The target is a bacterial nucleotidyltransferase domain-containing protein, possibly just one domain of it.

Target sequence: MVDATVMSAIRAYLDQVREAGIHVSRAVLFGSHARGQGGPDSDIDLVVIAPEFDPRPDRELVRRLWRVRATSDSRIEPIAAGVRQWEREDGSALLELARREGVEVG

The site spans a helix bearing R59, E60, V62, R63, W66 and R67, a strand from E77 to A80, the stretch from S92 to L95, and loops around D41 and R75. The binder is a nanobody, numbered sequentially rather than by an antibody scheme.

Starting sequence: QVQLVESGGGLVQVGGSLRLSCVVSGSSFNDYGVGWYRQAPGKRREMVADIWWDGRTGYAGSVKGRFTISRDNAKKTSYLQMNNVKPEDTGVYYCRLLDYLGYWGQGTQVTVSS

Here is the predicted structure of the unmutated complex.
Amino acid sequence: MVDATVMSAIRAYLDQVREAGIHVSRAVLFGSHARGQGGPDSDIDLVVIAPEFDPRPDRELVRRLWRVRATSDSRIEPIAAGVRQWEREDGSALLELARREGVEVG
Amino acid sequence: QVQLVESGGGLVQVGGSLRLSCVVSGSSFNDYGVGWYRQAPGKRREMVADIWWDGRTGYAGSVKGRFTISRDNAKKTSYLQMNNVKPEDTGVYYCRLLDYLGYWGQGTQVTVSS
């Protein structure tokens, strides 16, 4: 379903996010890779869910998510979401898309 | 709600310089990082530089030492100074706010000629 090399890249990225001090509780892959339609050139669209992002992601923590991709996999396009933000099922159209068609990956 | 307009592209000779601009409207520009991406023919769009609200920057290895990213928060503008350009720098250049998923703009074409 999801390509094994994409899953490996995601796991490595999430490990580095955790080492950077963000307590990732869940991660949701969405977009073309989640639909089984991703190629080697496709972005890896990833919601990263952690309590540090509640009630709203702090901009320094968001910067940290983006800096980690530079040392892991540059295809990763991370979106920060709080645990309560994710569970409320409100907010951005992007999170709603990820809830509807996303695949939990970590 | 957010609009980003890239400009400053054109034809530039190998070893030359070019400065690209990205003007952002409709958002809290100062709350986001800015990424500059490029897409060469037949290749995926890739980030080449990023700059954060406090001025911290990052660069892809292929452009490090040659490109300089900057931002002017008052003008809601980011700049990409391209120096010592190479043929492989040819492509369409885009800017984006980081951790903000929106439409890609039309971009600005940079063509490096010998």
């Amino acid at each position: 379903m999801v390509d094994a090399t994409v899953m490996s890249a995601i796991r490595a990225y999430l490990d580095q996010v955790r080492e950077a001090g963000i307590h990732v509780s869940r991660a949701v892959l969405f977009g073309s890779h989640a639909r089984g339609q991703g190629g080697p050139d496709s972005d890896i669209d990833l919601v990263v869910i952690a309590p540090e992002f509640d009630p709203r992601p702090d901009r320094e923590l968001v910067r940290r998510l983006w800096r980690v991709r530079a040392t892991s996999d540059s295809r990763i396009e991370p979106i920060a979401a709080g645990v309560r933000q994710w569970e409320r099922e409100d907010g951005s159209a992007l999170l709603e898309l990820a809830r509807r068609e996303g695949v939990e990956v970590g | 709600q957010v609009q980003l307009v890239e400009s400053g592209g054109g034809l530039v000779q190998v070893g030359g310089s070019l400065r690209l601009s990205c003007v952002v409207s409709g958002s809290s520009f100062n709350d986001y990082g800015v990424g500059w991406y490029r897409q060469a023919p037949g290749k995926r769009r890739e980030m080449v530089a990023d700059i954060w609200w406090d001025g911290r920057t990052g660069y892809a290895g292929s452009v490090k030492g040659r490109f300089t990213i900057s931002r002017d928060n008052a003008k809601k503008t980011s700049y990409l100074q391209m120096n010592n350009v190479k043929p492989e720098d040819t492509g369409v250049y885009y800017c984006r706010l980081l951790d903000y998923l929106g439409y890609w703009g039309q971009g600005t074409q940079v063509t490096v000629s010998s």

At the outset, the binder's CDR2 and CDR3 meet the helix, CDR3 also reaches the target's A80 and L94, and framework Y37 hydrogen-bonds to the target's E77. All structures and binding effects here are computed estimates that only experiments could confirm. Each round modifies the current lead, the best design so far, and is compared with it.

Round 1 makes the swap T57Y in CDR2, where the threonine has no lasting contact with the target. The variant is a better predicted binder and becomes the current lead. The tyrosine forms no lasting contact either, so the interface does not explain the gain.

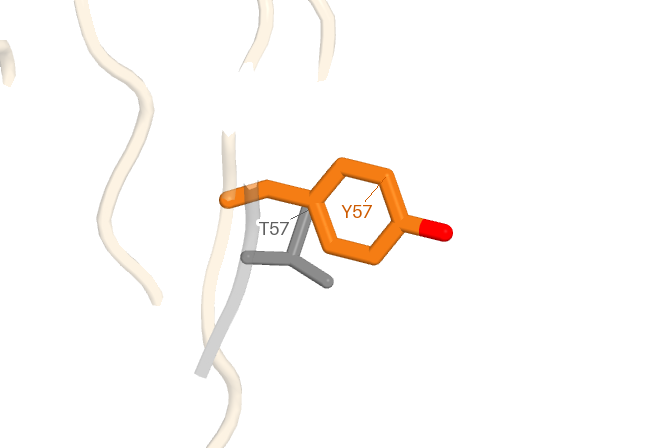
T57Y, with no target residue near enough to draw; close-ups show old side chains in gray, new ones in orange and target residues in blue. Here and below, any dashes link polar atoms that lie close in one sampled model; the text counts only contacts that most of the models share.

Round 2 pairs R56H in CDR2 with D99S in CDR3. The binder's R56 forms a salt bridge with E60 but lies against the like-charged R63, while D99 touches V62 and hydrogen-bonds to the backbone of A80. Predicted affinity is essentially unchanged, and the lead stays. H56 hydrogen-bonds to R63 and S99 to W66, and the binder's D54 now pairs with R63 while approaching the like-charged E60. Relief from repulsion may be offset by the lost bonds.

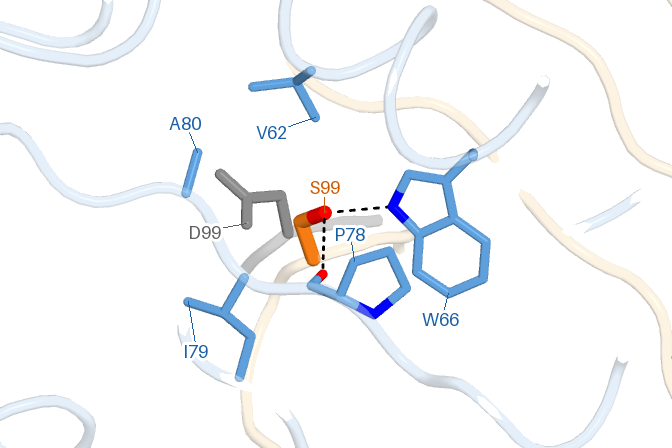
D99S with target residues V62, W66 and P78 to A80.

Round 3 changes the same positions with R56D and D99N, again replacing the arginine beside E60 and R63 and the aspartate at V62 and A80. The pair is expected to enhance affinity greatly, and both swaps enter the lead. D56 forms salt bridges with R63 and R67, and N99 keeps the backbone bond while nestling against V62, I79 and A80. Elsewhere, the binder's D54 pairs with R63 and its L101 reaches L95, although its D31 and R96 lose salt bridges to R59 and E77. An acid plausibly suits the target's arginines, and a neutral amide its nonpolar patch, but their contributions cannot be separated.

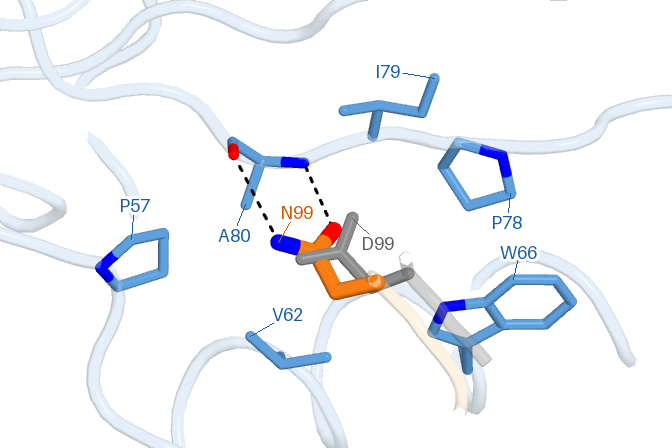
D99N among target residues P57, V62, W66 and P78 to A80.

Round 4 tries N30S in CDR1, where the asparagine's backbone hydrogen-bonds to the target's R59. It underperforms in silico and is dropped. Serine keeps that bond, but the binder's D54 now sits near E60, so the cost may be indirect repulsion.

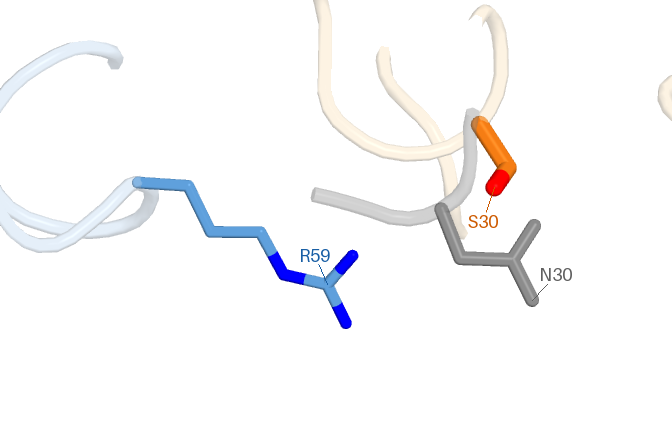
N30S beside the target's R59.

Round 5 combines D50Y in CDR2 with L101E in CDR3. D50, initially paired with R67, has no persistent partner in the current lead, and L101 rests on S92 and L95. The combination is computed to be unfavorable and is set aside. Y50 finds no partner. E101 keeps S92 and hydrogen-bonds to the backbone of A93 but loses L95, while the binder's D31 regains R59. A charge may fit poorly beside the target's leucine, though the tyrosine could also contribute.

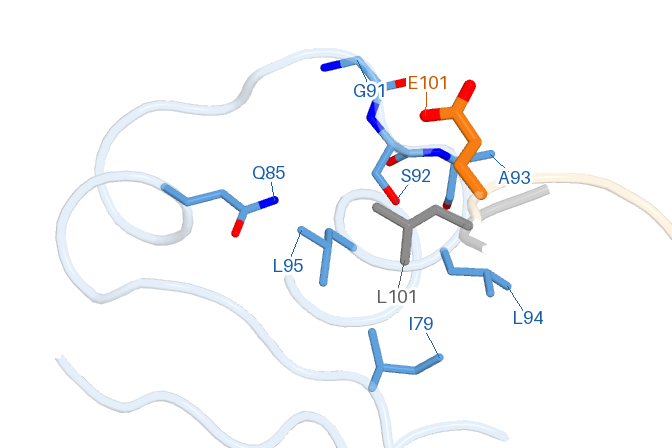
L101E with target residues including S92, A93, L94 and L95.

Round 6 introduces W53Y in CDR2 and L98M in CDR3. The tryptophan lies across R59, E60 and R63, and the leucine against the target's W66. This is a poorer predicted binder, so neither swap is kept. M98 still meets W66. Y53 stays on R59 and adds hydrogen bonds to E60 and the helix backbone, but leaves R63. Those bonds may not repay the loss of tryptophan's broad face, although the methionine's share is unknown.

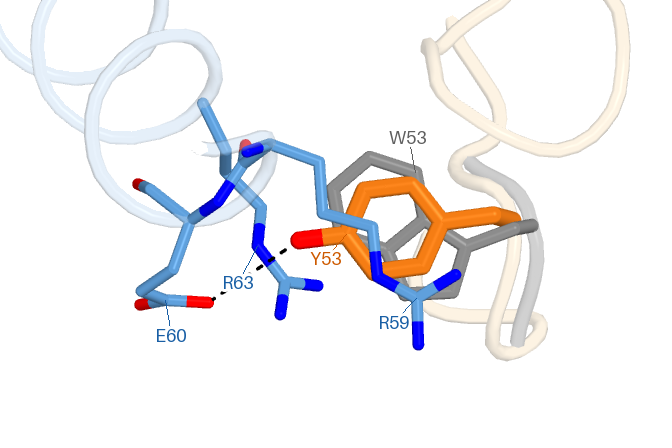
W53Y against the target's R59, E60 and R63.

Round 7 brings N99Y and Y103L to CDR3. N99 touches V62, I79 and A80 and bonds to the A80 backbone, while Y103 leans on A93. The swaps are expected to reduce affinity sharply and are discarded. Y99 still touches V62 and A80 but lacks the hydrogen bond, and L103 has no stable contact. The binder's L101 shifts from L95 to I79, and the target's E77 exchanges Y37 for R96 as its partner. The bulky ring may be displacing the loop just as it loses support at 103.

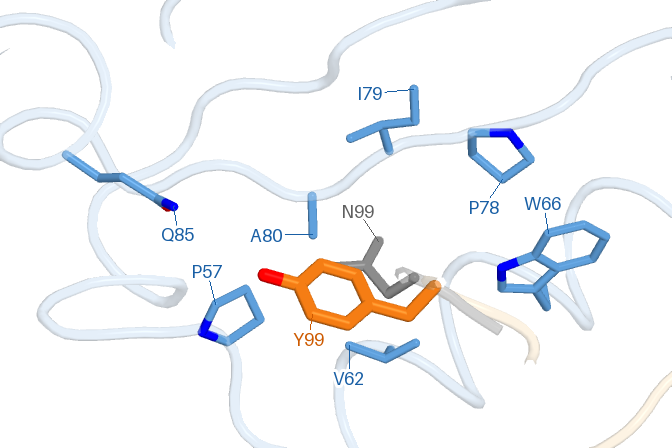
N99Y with target residues including V62, I79 and A80.

Round 8 tests L98F and Y100K, replacing the leucine on W66 and a CDR3 tyrosine that only grazes L94. The design underperforms in silico, leaving the lead in place. F98 remains on W66, K100 makes no lasting contact, and the binder's L101 loses L95. The binder's D31 regains R59, and its R44 bonds to D41 but nears the like-charged R75. Either swap could have unsettled CDR3.

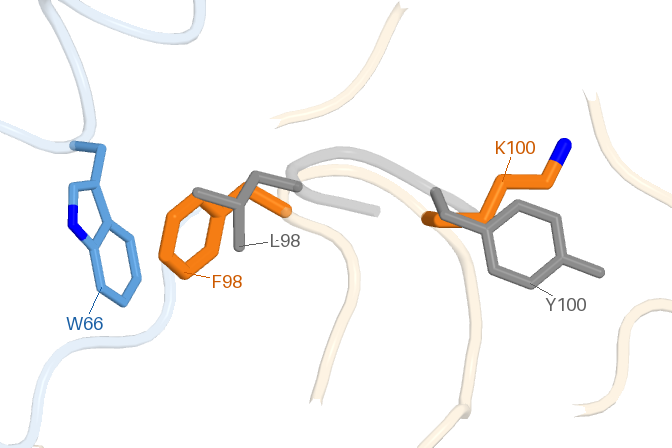
L98F and Y100K with the target's W66.

Round 9 joins D50E, at the unpartnered aspartate, to L101F, at the leucine on S92 and L95. The result is a poorer predicted binder and is not retained. E50 gains a salt bridge with R67, while F101 trades the leucine's contacts for L94. A rigid ring may fit this spot less well despite being hydrophobic.

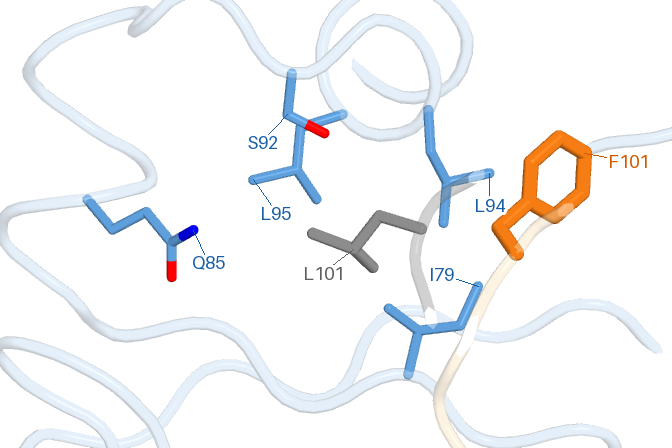
L101F with target residues I79, Q85, S92, L94 and L95.

Round 10 applies W53K and L101I, changing the tryptophan over R59, E60 and R63 and the leucine on S92 and L95. The pair is computed to be strongly unfavorable and is rejected. No reliable binding arrangement emerges, so new contacts cannot be read. Lysine would remove an aromatic surface and put positive charge near the target's arginines, but isoleucine's different branching could matter too.

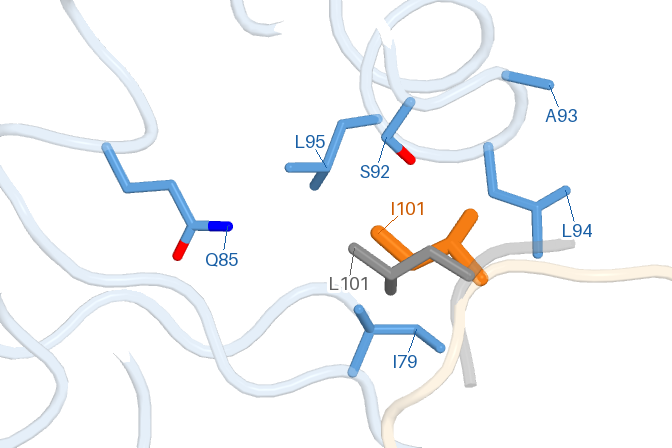
L101I with target residues I79, Q85 and S92 to L95.

Round 11 makes D56T and L98D. The aspartate bridges R63 and R67, and the leucine contacts W66. This variant underperforms severely in silico, and the lead stands. Its placement on the target is too uncertain to assign contacts. Removing the acid from the arginines and putting a short carboxylate against tryptophan are both plausible causes.

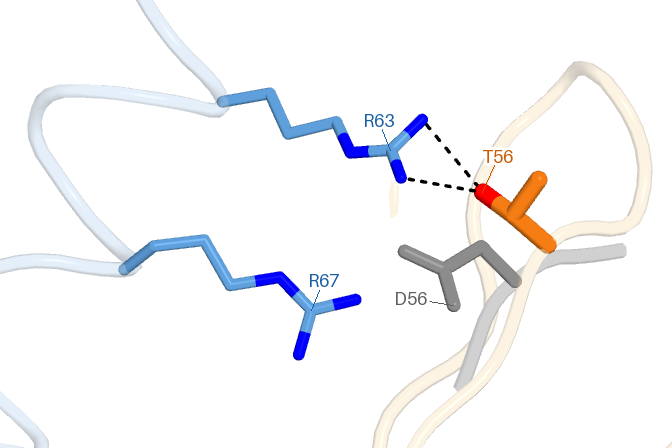
D56T beside the target's R63 and R67.

Round 12 couples N99D with Y103G, altering the asparagine at V62, I79 and A80 and the tyrosine on A93. The changes are expected to reduce affinity and are not adopted. D99 retains V62 and the A80 backbone bond but no longer lies against I79 and A80, and glycine gives up A93. Lost packing at either position could account for the decline.

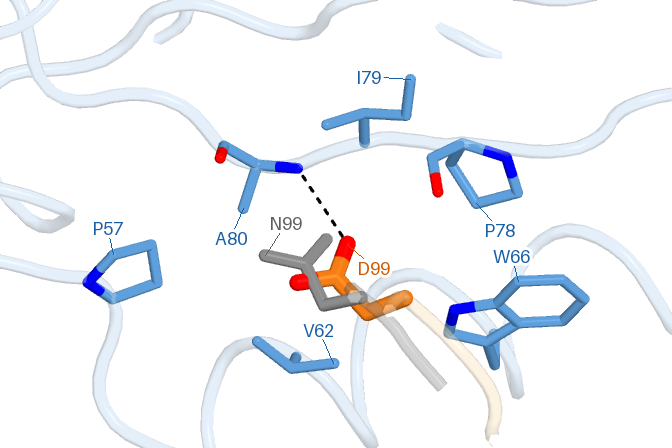
N99D among target residues P57, V62, W66 and P78 to A80.

Round 13 tries G58D at a CDR2 glycine with no persistent target contact. The swap is computed to be unfavorable and is left behind. D58 only brushes R67, perhaps too little to repay adding charge to an already acidic loop.

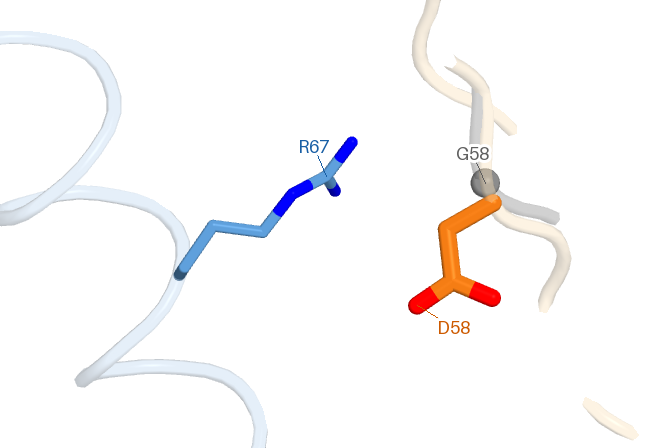
G58D near the target's R67.

Round 14 takes D50E alone, lengthening the unpartnered aspartate. Computed affinity stays about level, and the lead is unchanged. E50 merely skims W66 and R69. Since this swap is neutral by itself, L101F is the likelier cause of the loss in round 9.

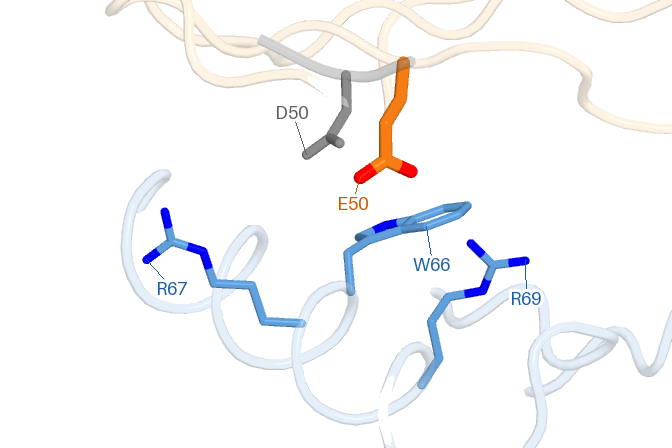
D50E with the target's W66, R67 and R69.

Round 15 makes G58N at the glycine that lacks a target partner. The variant performs comparably in silico and does not replace the lead. N58 finds no partner either. Asparagine and aspartate are similar in size, so round 13 probably reflects charge more than bulk.

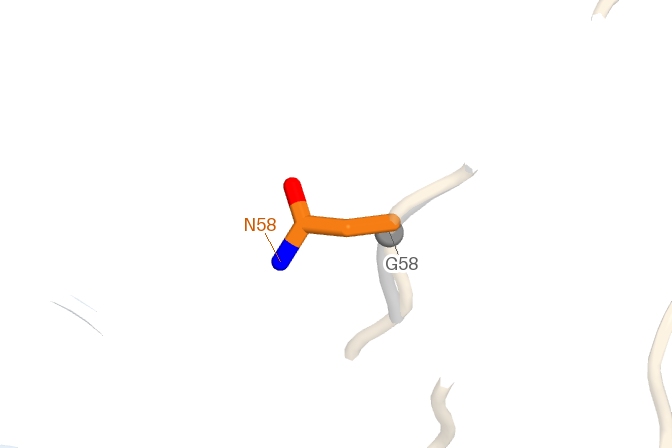
G58N, with no target residue near enough to draw.

Round 16 combines D31Q in CDR1 with L98K in CDR3. The aspartate only grazes R59, and the leucine lies against W66. The pair is expected to enhance affinity, and both swaps join the lead. Q31 likewise grazes R59, and K98 stays on W66. Lysine can lay its hydrocarbon stem or its charged tip against an aromatic ring, but the unchanged contacts do not reveal which swap helps.

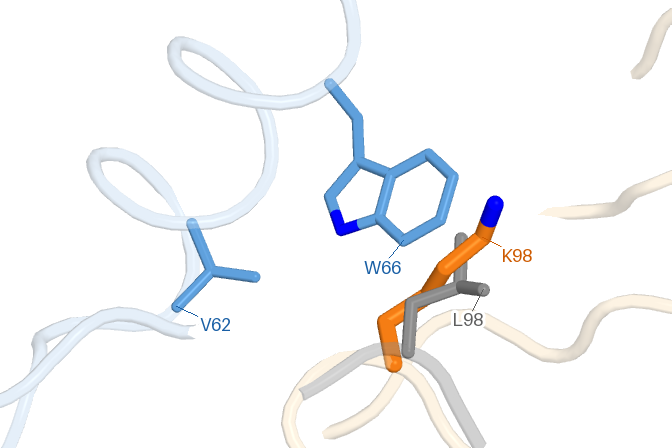
L98K with the target's V62 and W66.

This design, carrying D31Q, R56D, T57Y, L98K and D99N, is the best overall. It is a far better predicted binder than the start, with a confidently modelled interface.

Final sequence: QVQLVESGGGLVQVGGSLRLSCVVSGSSFNQYGVGWYRQAPGKRREMVADIWWDGDYGYAGSVKGRFTISRDNAKKTSYLQMNNVKPEDTGVYYCRLKNYLGYWGQGTQVTVSS

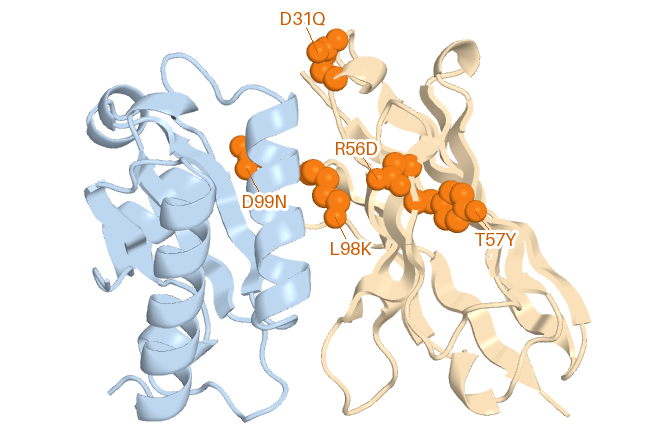
The final complex, with the target pale blue, the binder pale orange and side chains that differ from the start as orange spheres.

Against this target, the predictions favor acids at binder positions 54 and 56, facing R63 and, for 56, also R67. They favor broad aromatic faces along the same helix, with W53 over R59, E60 and R63 and W52 on R63 and W66. The target's W66 also meets the binder's M47 and position 98, where leucine or lysine appears suitable. Position 99 seems to want a compact, neutral amide that fits against V62 and bonds to the A80 backbone. The binder's L101 and Y103 cover the S92 to L95 stretch, while framework Y37 and R44 engage the acidic E77, D41 and D43. Away from the main contacts, tyrosine is favored at 57 and asparagine at 30.

The predictions discourage serine at 30, aspartate at 58 and probably phenylalanine at 101. More tentatively, since the evidence comes from paired swaps, they argue against replacing W53 or L101, removing the acid at 56, putting an acid at 98 or a large ring at 99, and shrinking Y103. An added hydrogen bond or salt bridge does not guarantee better predicted binding, particularly when it comes with lost packing.